# Designing a minibinder against bacterial arsenate reductase

Target, bacterial arsenate reductase: MYGIRNCDSVRKARKLLDESKVDYTFHDYKKDGADENALNEACERFGWESVLNKRGTTWRKLDDETKAGVSDQASAIALMMQETSLIKRPLITGGKQLMLGFDAALWGEIMEKGEL

Starting minibinder: SFYERLLRKVKRRGPTRRERDLILIIRQLQIILEDDNPGDREAARRIRRRARELERELEREYRRSQ

Predicted complex (target, then binder):
Amino acid sequence: MYGIRNCDSVRKARKLLDESKVDYTFHDYKKDGADENALNEACERFGWESVLNKRGTTWRKLDDETKAGVSDQASAIALMMQETSLIKRPLITGGKQLMLGFDAALWGEIMEKGEL
Amino acid sequence: SFYERLLRKVKRRGPTRRERDLILIIRQLQIILEDDNPGDREAARRIRRRARELERELEREYRRSQ
């Protein structure tokens, strides 16, 4: 699981995995930076616009030139590698399912089926 | 809709692993569009386009597994 430890969505996801006793490794972006291979996998499957978090203050504070420079997967990944707060979180790789973000109803359904 | 009918057919027969993967990604994209309501209309349009591409891939996978 990739994310930021103090994010509400990440806390909820970790609590659910811990309660269900699912084995996982937590990769803290603040500690270890981003994982380019994981970002490539997420962007290939979900599209880079789904992975790039434009809702936060980090995106809003970027100048217009920087924002305009994000036009494809490669440029989006390059920016997310520099500004890990732009990466939608949590990101789950290496398990049975590729997961992006947290939704309580979806995650509850998946855990009941043992598919995470 | 076309996707909803396709999804019912896939679930009735029992989805393959590839079909389950596609359904899960499509569902997550739909959740992102609903909850995130991106302030950028172009981003929302591209996310919807990605979802439609995966829906068409699900149809192709379903036909191969007939």

All structures and outcomes here were computed, and none has been tested experimentally.

## Helix 2 and the loop that follows it

Within the binder, the Arg20→Phe change left predicted affinity about the same. Arg20, on helix 2, had only grazed target Glu115, whereas the phenylalanine lay against both Lys113 and Glu115. Nearby, binder Arg17 gained a salt bridge to Glu115 and binder Asp21 a hydrogen bond to target Gln97, though Asp21 also approached the like charge of Glu115. Binder Leu24 and Ile25 lost contact with target Met99 and Leu98, respectively. Gains and losses may have cancelled, and the starting design remained the current lead.

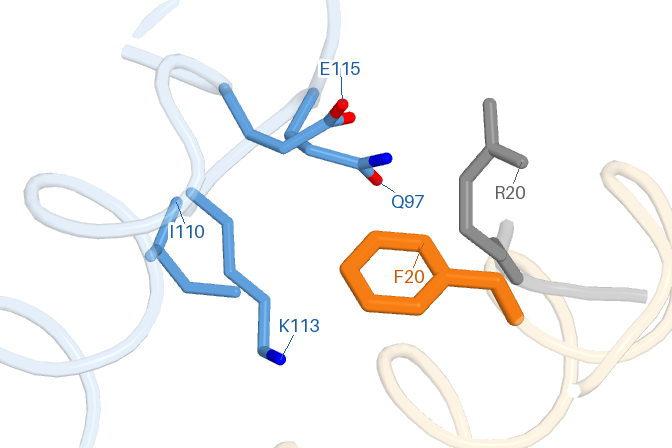
Arg20→Phe near target Gln97, Ile110, Lys113 and Glu115, with the old side chain gray, the new one orange and target residues blue. In every panel, a dashed line is a polar contact in that particular model; the text goes by what most predictions agree on, which may be fewer bonds.

For Gln28→Trp/Ile32→Trp, modelled binding worsened greatly. Binder Gln28, on helix 2, had rested against target Phe46, Met99 and Leu106 while hydrogen bonding to the backbone of Leu98 and Leu100. Ile32, a turn along, had touched target Lys88. The variant could not be placed reliably on the target and was dropped. Tryptophan cannot reproduce glutamine's amide bonding, and the large rings may not have fitted, but neither change was tested alone.

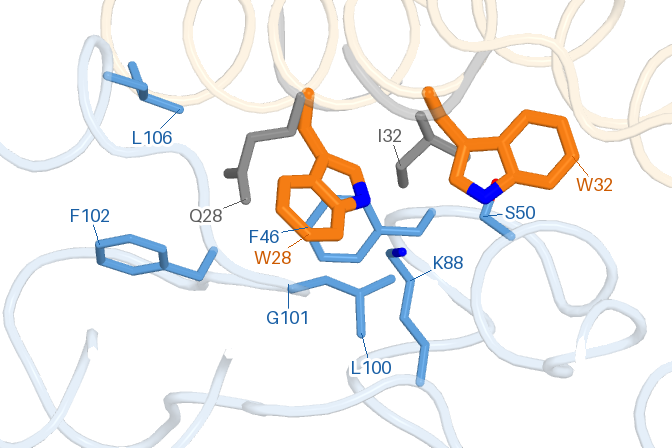
Gln28→Trp/Ile32→Trp laid onto the earlier design's pose, near target Phe46, Ser50, Lys88, Leu100 and Leu106.

Relative to the current lead, Ile32→Val seemed to strongly disfavor complex formation in the model. The valine touched target Ser50 instead of Lys88, and binder Ile25 lost contact with target Leu98. Isoleucine's extra carbon may have been needed to reach the nonpolar stem of Lys88, although that hardly explains so large a penalty. Ile32 stayed.

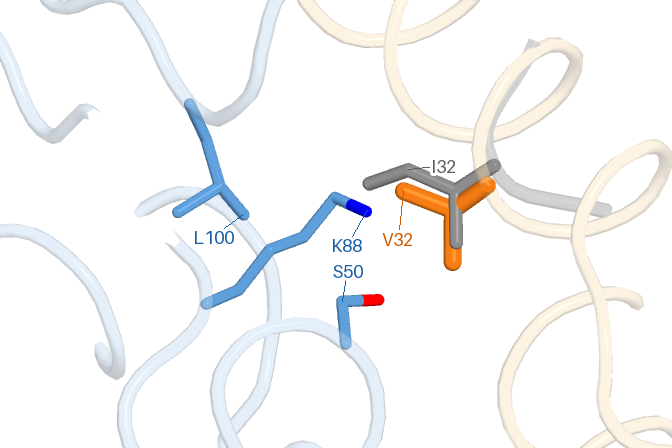
Ile32→Val near target Ser50, Lys88 and Leu100.

The predicted call on Asp40→Trp/Ile47→Asn was far worse. Asp40, in the binder's loop, had formed a salt bridge with target Lys54, and Ile47, on helix 3, had sat against target Glu49 and Ser50. No dependable pose emerged. Losing the charge pair, making a nonpolar contact polar, or both could have been responsible, and neither change was kept.

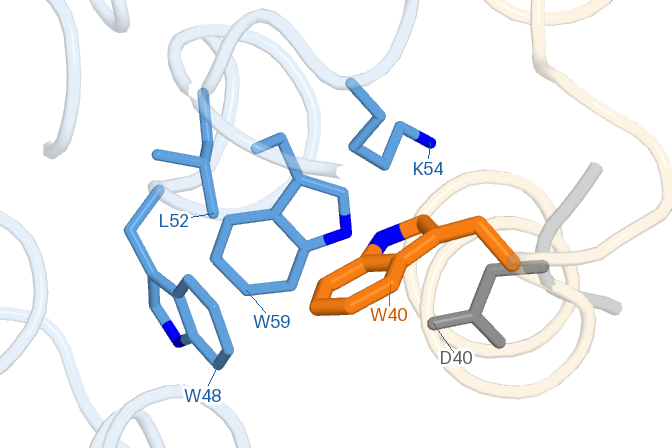
Asp40→Trp near target Trp48, Leu52, Lys54 and Trp59.

## Contacts around target Glu49 and Arg55

Arg20→Phe/Arg46→Ala yielded a binder predicted to grip the target more firmly than the current lead. Phe20 again lay against target Lys113 and Glu115, with much the same shifts around it as before. On helix 3, binder Arg46 had formed a salt bridge with target Glu49; alanine gave this up but still touched that residue.

Since Phe20 alone had made little difference, the gain pointed to Ala46, by itself or together with Phe20. Exposed salt bridges often contribute little, and alanine favors helices and has no long side chain to immobilize, which may explain the result. This variant became the current lead.

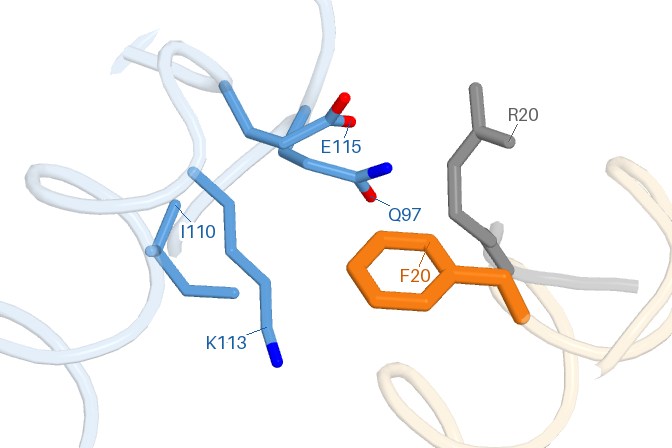
Arg20→Phe near target Gln97, Ile110, Lys113 and Glu115.

After Asp36→Tyr, the binder was expected to bind about as before. Asp36, in the loop, had lain against target Arg55 and formed a salt bridge with it, while the tyrosine only brushed target Glu49 and Lys54. Binder Asp35 also moved away from the like charge of target Asp103. The Arg55 bridge thus appeared dispensable, but the ring offered no clear benefit and was not adopted.

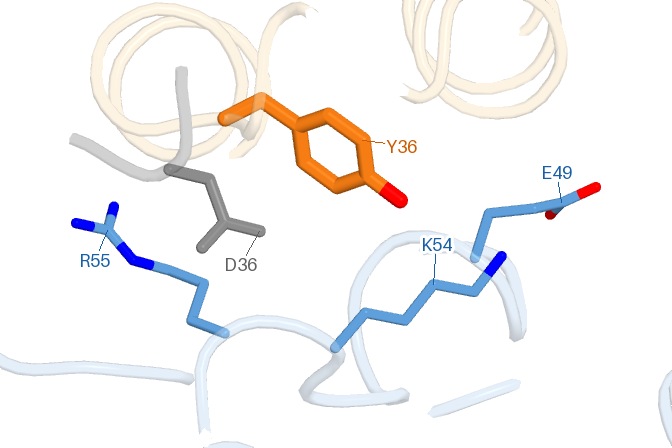
Asp36→Tyr near target Glu49, Lys54 and Arg55.

## Contacts around target Arg45 and Lys96

The Ile25→Glu/Ile47→Thr changes sharply decreased predicted affinity. On helix 2, binder Ile25 had covered target Arg45 and Phe46; glutamate stayed against Arg45 and formed a salt bridge with it, but lost Phe46. On helix 3, Thr47 traded the isoleucine's packing against target Glu49 and Ser50 for a hydrogen bond to Ser50. Polar groups must shed water to pair up, so the new bonds may not have repaid the lost nonpolar contact. The cost could not be divided between the changes, and both were discarded.

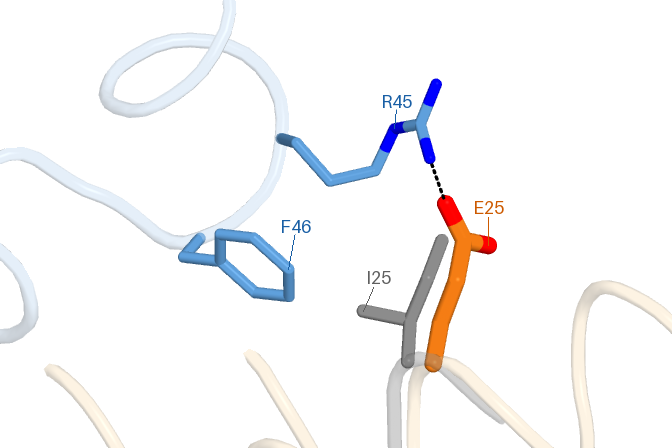
Ile25→Glu near target Arg45 and Phe46.

With Arg17→Glu, modelled binding worsened. Arg17, on the binder's helix 2, had formed a salt bridge with target Glu115 while sitting near the like charge of Lys96. Reversing its charge made Lys96 the partner and gave up Glu115. The pairing with Glu115 was apparently worth more, perhaps because glutamate also added negative charge near binder Asp21. Arg17 was retained.

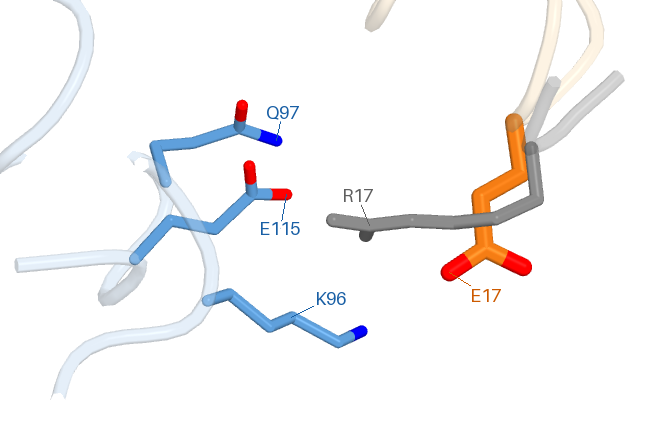
Arg17→Glu near target Lys96, Gln97 and Glu115.

Against the current lead, Arg17→Pro/Arg50→Leu was predicted to strongly disfavor complex formation. Besides the bridge from Arg17 to target Glu115, this removed binder Arg50 on helix 3, which had hydrogen bonded to the backbone of target Glu44 and Arg45 and touched Phe46. The model found no convincing arrangement for the complex. Leucine's side chain cannot donate hydrogen bonds and proline can disrupt a helix, so either might have contributed. Both arginines stayed.

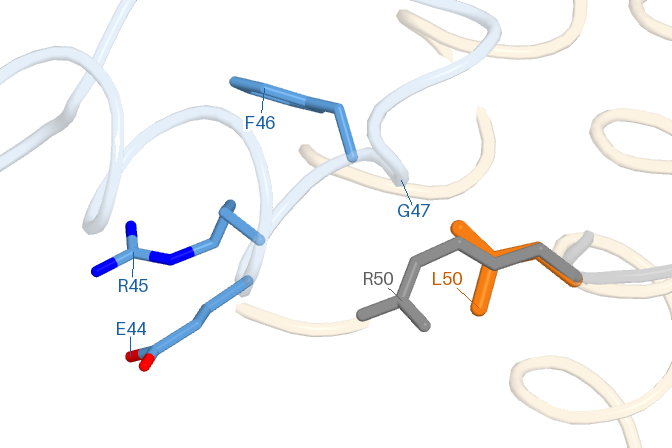
Arg50→Leu laid onto the earlier design's pose, near target Glu44, Arg45, Phe46 and Gly47.

## The target helix bearing Leu106 and Glu109

For Ile31→Phe/Asp40→Pro, the computed verdict was far worse. Binder Ile31, on helix 2, had nestled against target Asp103 and Leu106, and Asp40 had tied the loop to target Lys54. The variant's pose was too uncertain to read contacts from. A rigid ring might have crowded Leu106, while proline removed the charge and could have reshaped the loop. Neither was carried forward.

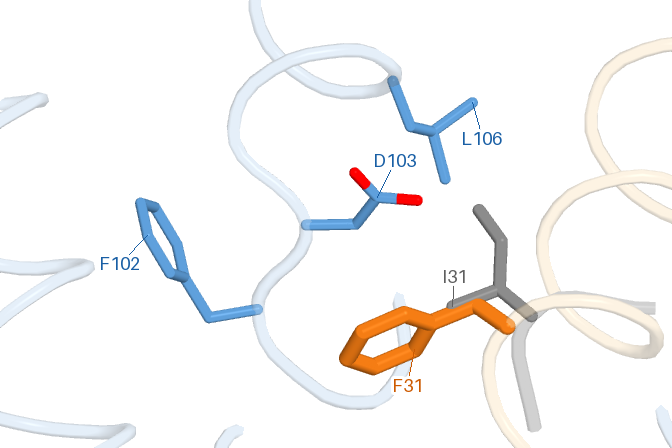
Ile31→Phe near target Phe102, Asp103 and Leu106.

Arg27→Met gave a binder expected to hold the target far less firmly. Arg27, on helix 2, had laid its stem against target Leu106 and formed a salt bridge with Glu109. With methionine, no trustworthy pose was found. Methionine is long and flexible but uncharged, so this single change suggested that the positive tip mattered. The current lead kept Arg27.

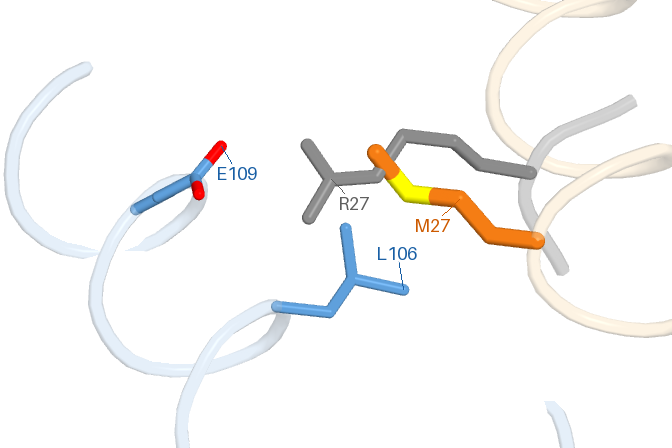
Arg27→Met laid onto the earlier design's pose, near target Leu106 and Glu109.

After Ile25→Met/Arg27→Asn, the binder was predicted to bind more loosely. Met25 kept contact with target Arg45 but lost Phe46, as glutamate had. The short, neutral Asn27 scarcely reached target Leu106 and made no bridge to Glu109. This fitted a preference for arginine, although the contacts did not explain why the pair cost less than Arg27→Met alone. The variant was set aside.

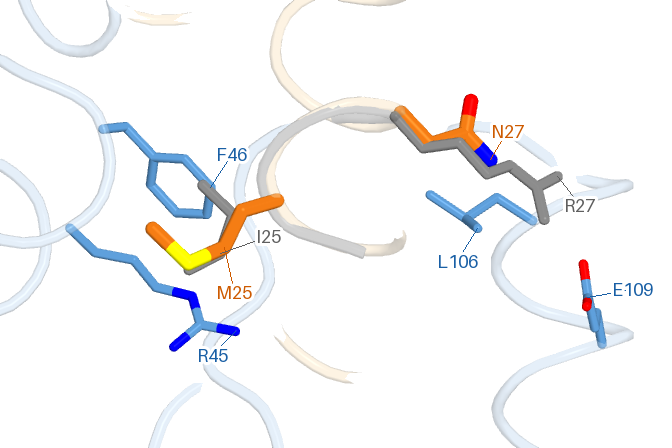
Ile25→Met/Arg27→Asn near target Arg45, Phe46, Leu106 and Glu109.

## The binder loop and the target's Glu49–Arg55 stretch

Within the binder, Asp36→Ser/Ile47→Tyr greatly decreased computed affinity. Ser36 lost the salt bridge to target Arg55 and made only glancing contact there. Tyr47 still lay against target Glu49 and Ser50 and added a hydrogen bond to the Glu49 backbone, so the contacts gave no clear reason for the drop. Because the Arg55 bridge had been expendable earlier, suspicion fell on the bulk of Tyr47, without proof. Both changes were left behind.

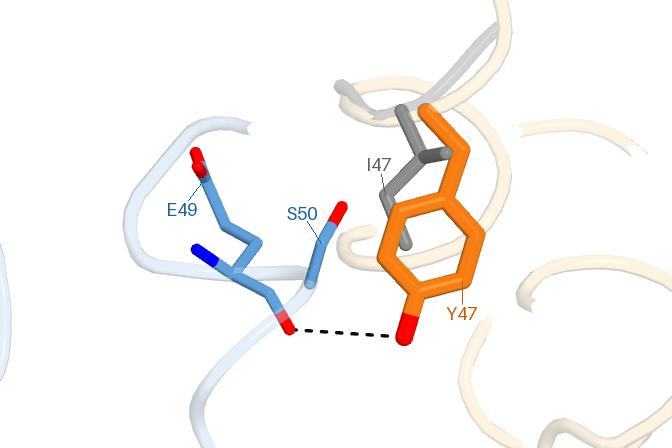
Ile47→Tyr near target Glu49 and Ser50.

With Asp36→Thr, predicted binding improved. Threonine also gave up the salt bridge and only skimmed target Arg55. Elsewhere, binder Ile32 gained contact with target Leu100, and binder Asp35 moved away from target Asp103. That relief of repulsion had also accompanied Tyr36 and Ser36, so it was unlikely to be the whole explanation. The small, branched threonine may have shaped the loop so that helix 2 seated better. This variant became the current lead.

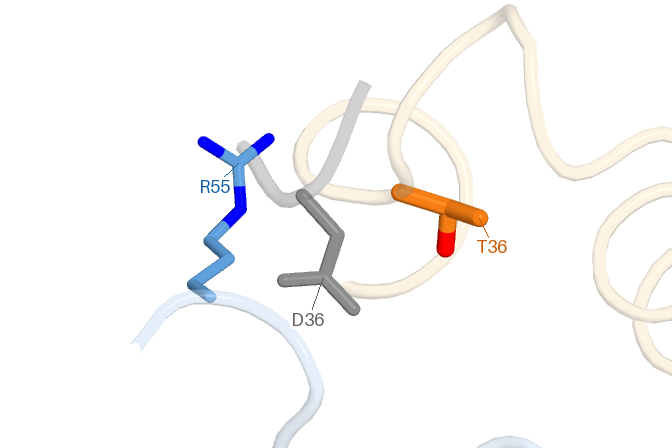
Asp36→Thr near target Arg55.

## Both helices along the target surface

Relative to the current lead, Leu24→Val/Leu54→Tyr seemed to favor complex formation in the model. On helix 2, the smaller Val24 preserved the leucine's contacts with target Gln97 and Ile110. On helix 3, binder Leu54 had made no consistent contact, whereas tyrosine lay against target Arg45 and hydrogen bonded to its backbone. Binder Arg50 lost its own bond to that backbone but gained contact with target Phe46 and Gly47, and binder Arg17 came near target Lys96.

A ring with a hydroxyl suits a site offering both an arginine side chain and exposed backbone. That made Tyr54 a plausible contributor, but neither change was isolated. Both entered the current lead.

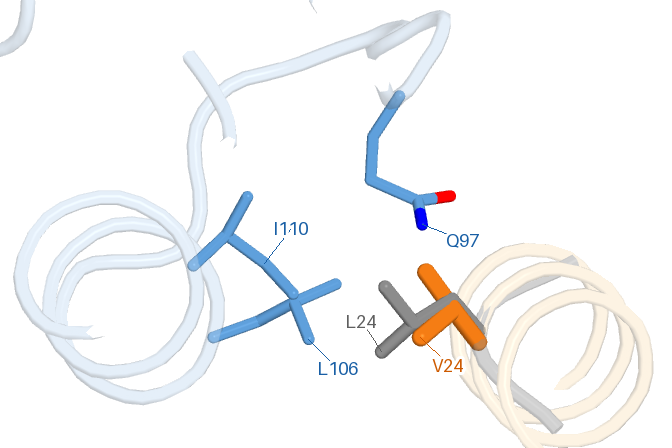
Leu24→Val near target Gln97, Leu106 and Ile110.

The predicted call on Arg17→Met/Asp35→Ala was far worse. At opposite ends of helix 2, Arg17 had paired with target Glu115, and the backbone of Asp35 had hydrogen bonded to target Arg55. The binder shifted position, leaving Met17 grazing Arg55 and Ala35 grazing target Gln97, and binder Arg27 lost its bridge to target Glu109. Each end now lay near the other's former surroundings, suggesting that these charged residues helped orient the helix, though their roles were not separated. The current lead stood.

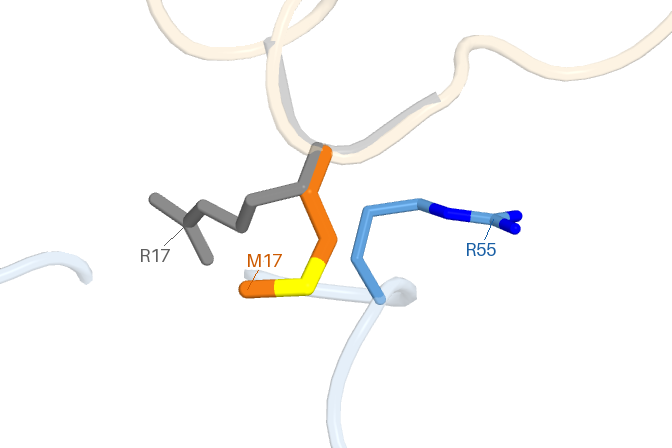
Arg17→Met near target Arg55, with the old binder laid onto the new pose.

## The assembled interface

The best design carried Arg20→Phe/Leu24→Val/Asp36→Thr/Arg46→Ala/Leu54→Tyr. It was predicted to bind far better than the starting design, with a confidently modelled interface.

Final minibinder: SFYERLLRKVKRRGPTRREFDLIVIIRQLQIILEDTNPGDREAARAIRRRAREYERELEREYRRSQ

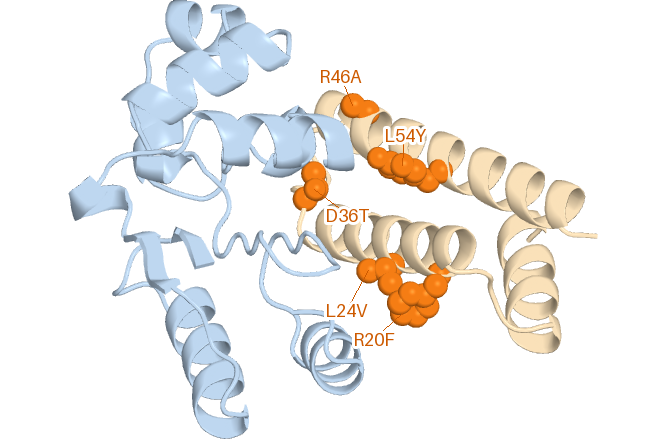
The whole final complex, with the target pale blue, the binder pale orange and side chains that differ from the start shown as orange spheres.

## What the target wants from a binder

The predictions favored a largely aliphatic face on binder helix 2. Val24 met target Gln97 and Ile110, Ile25 and Leu29 met Phe46, Ile31 met Leu106, and Ile32 met Ser50 and Lys88. Among them, binder Gln28 supplied an amide for the backbone of target Leu98 and Leu100. On helix 3, the favored design had Ile47 against target Glu49 and Ser50, a small alanine at 46, and Arg50 and Tyr54 bonding to the target backbone at Glu44 and Arg45. Single changes supported Ile32 and Thr36 directly, whereas most of the other preferences rested on paired changes or contacts alone.

Salt bridges differed in predicted value. Arginine was favored at binder position 27, facing target Glu109, and at 17, facing Glu115. Binder Asp40 was worth keeping opposite target Lys54, though it was only replaced alongside other changes. The bridges from binder positions 36 and 46 could be given up.

The predictions argued against shortening binder Ile32 or removing the positive charge at 17 or 27. More tentatively, they disfavored aromatic rings at 28, 31, 32 and 47, polar replacements for Ile25 and Ile47, and proline at 17 or 40. Rings were accommodated toward the ends of the interface, at binder positions 20 and 54, and in the loop at 36.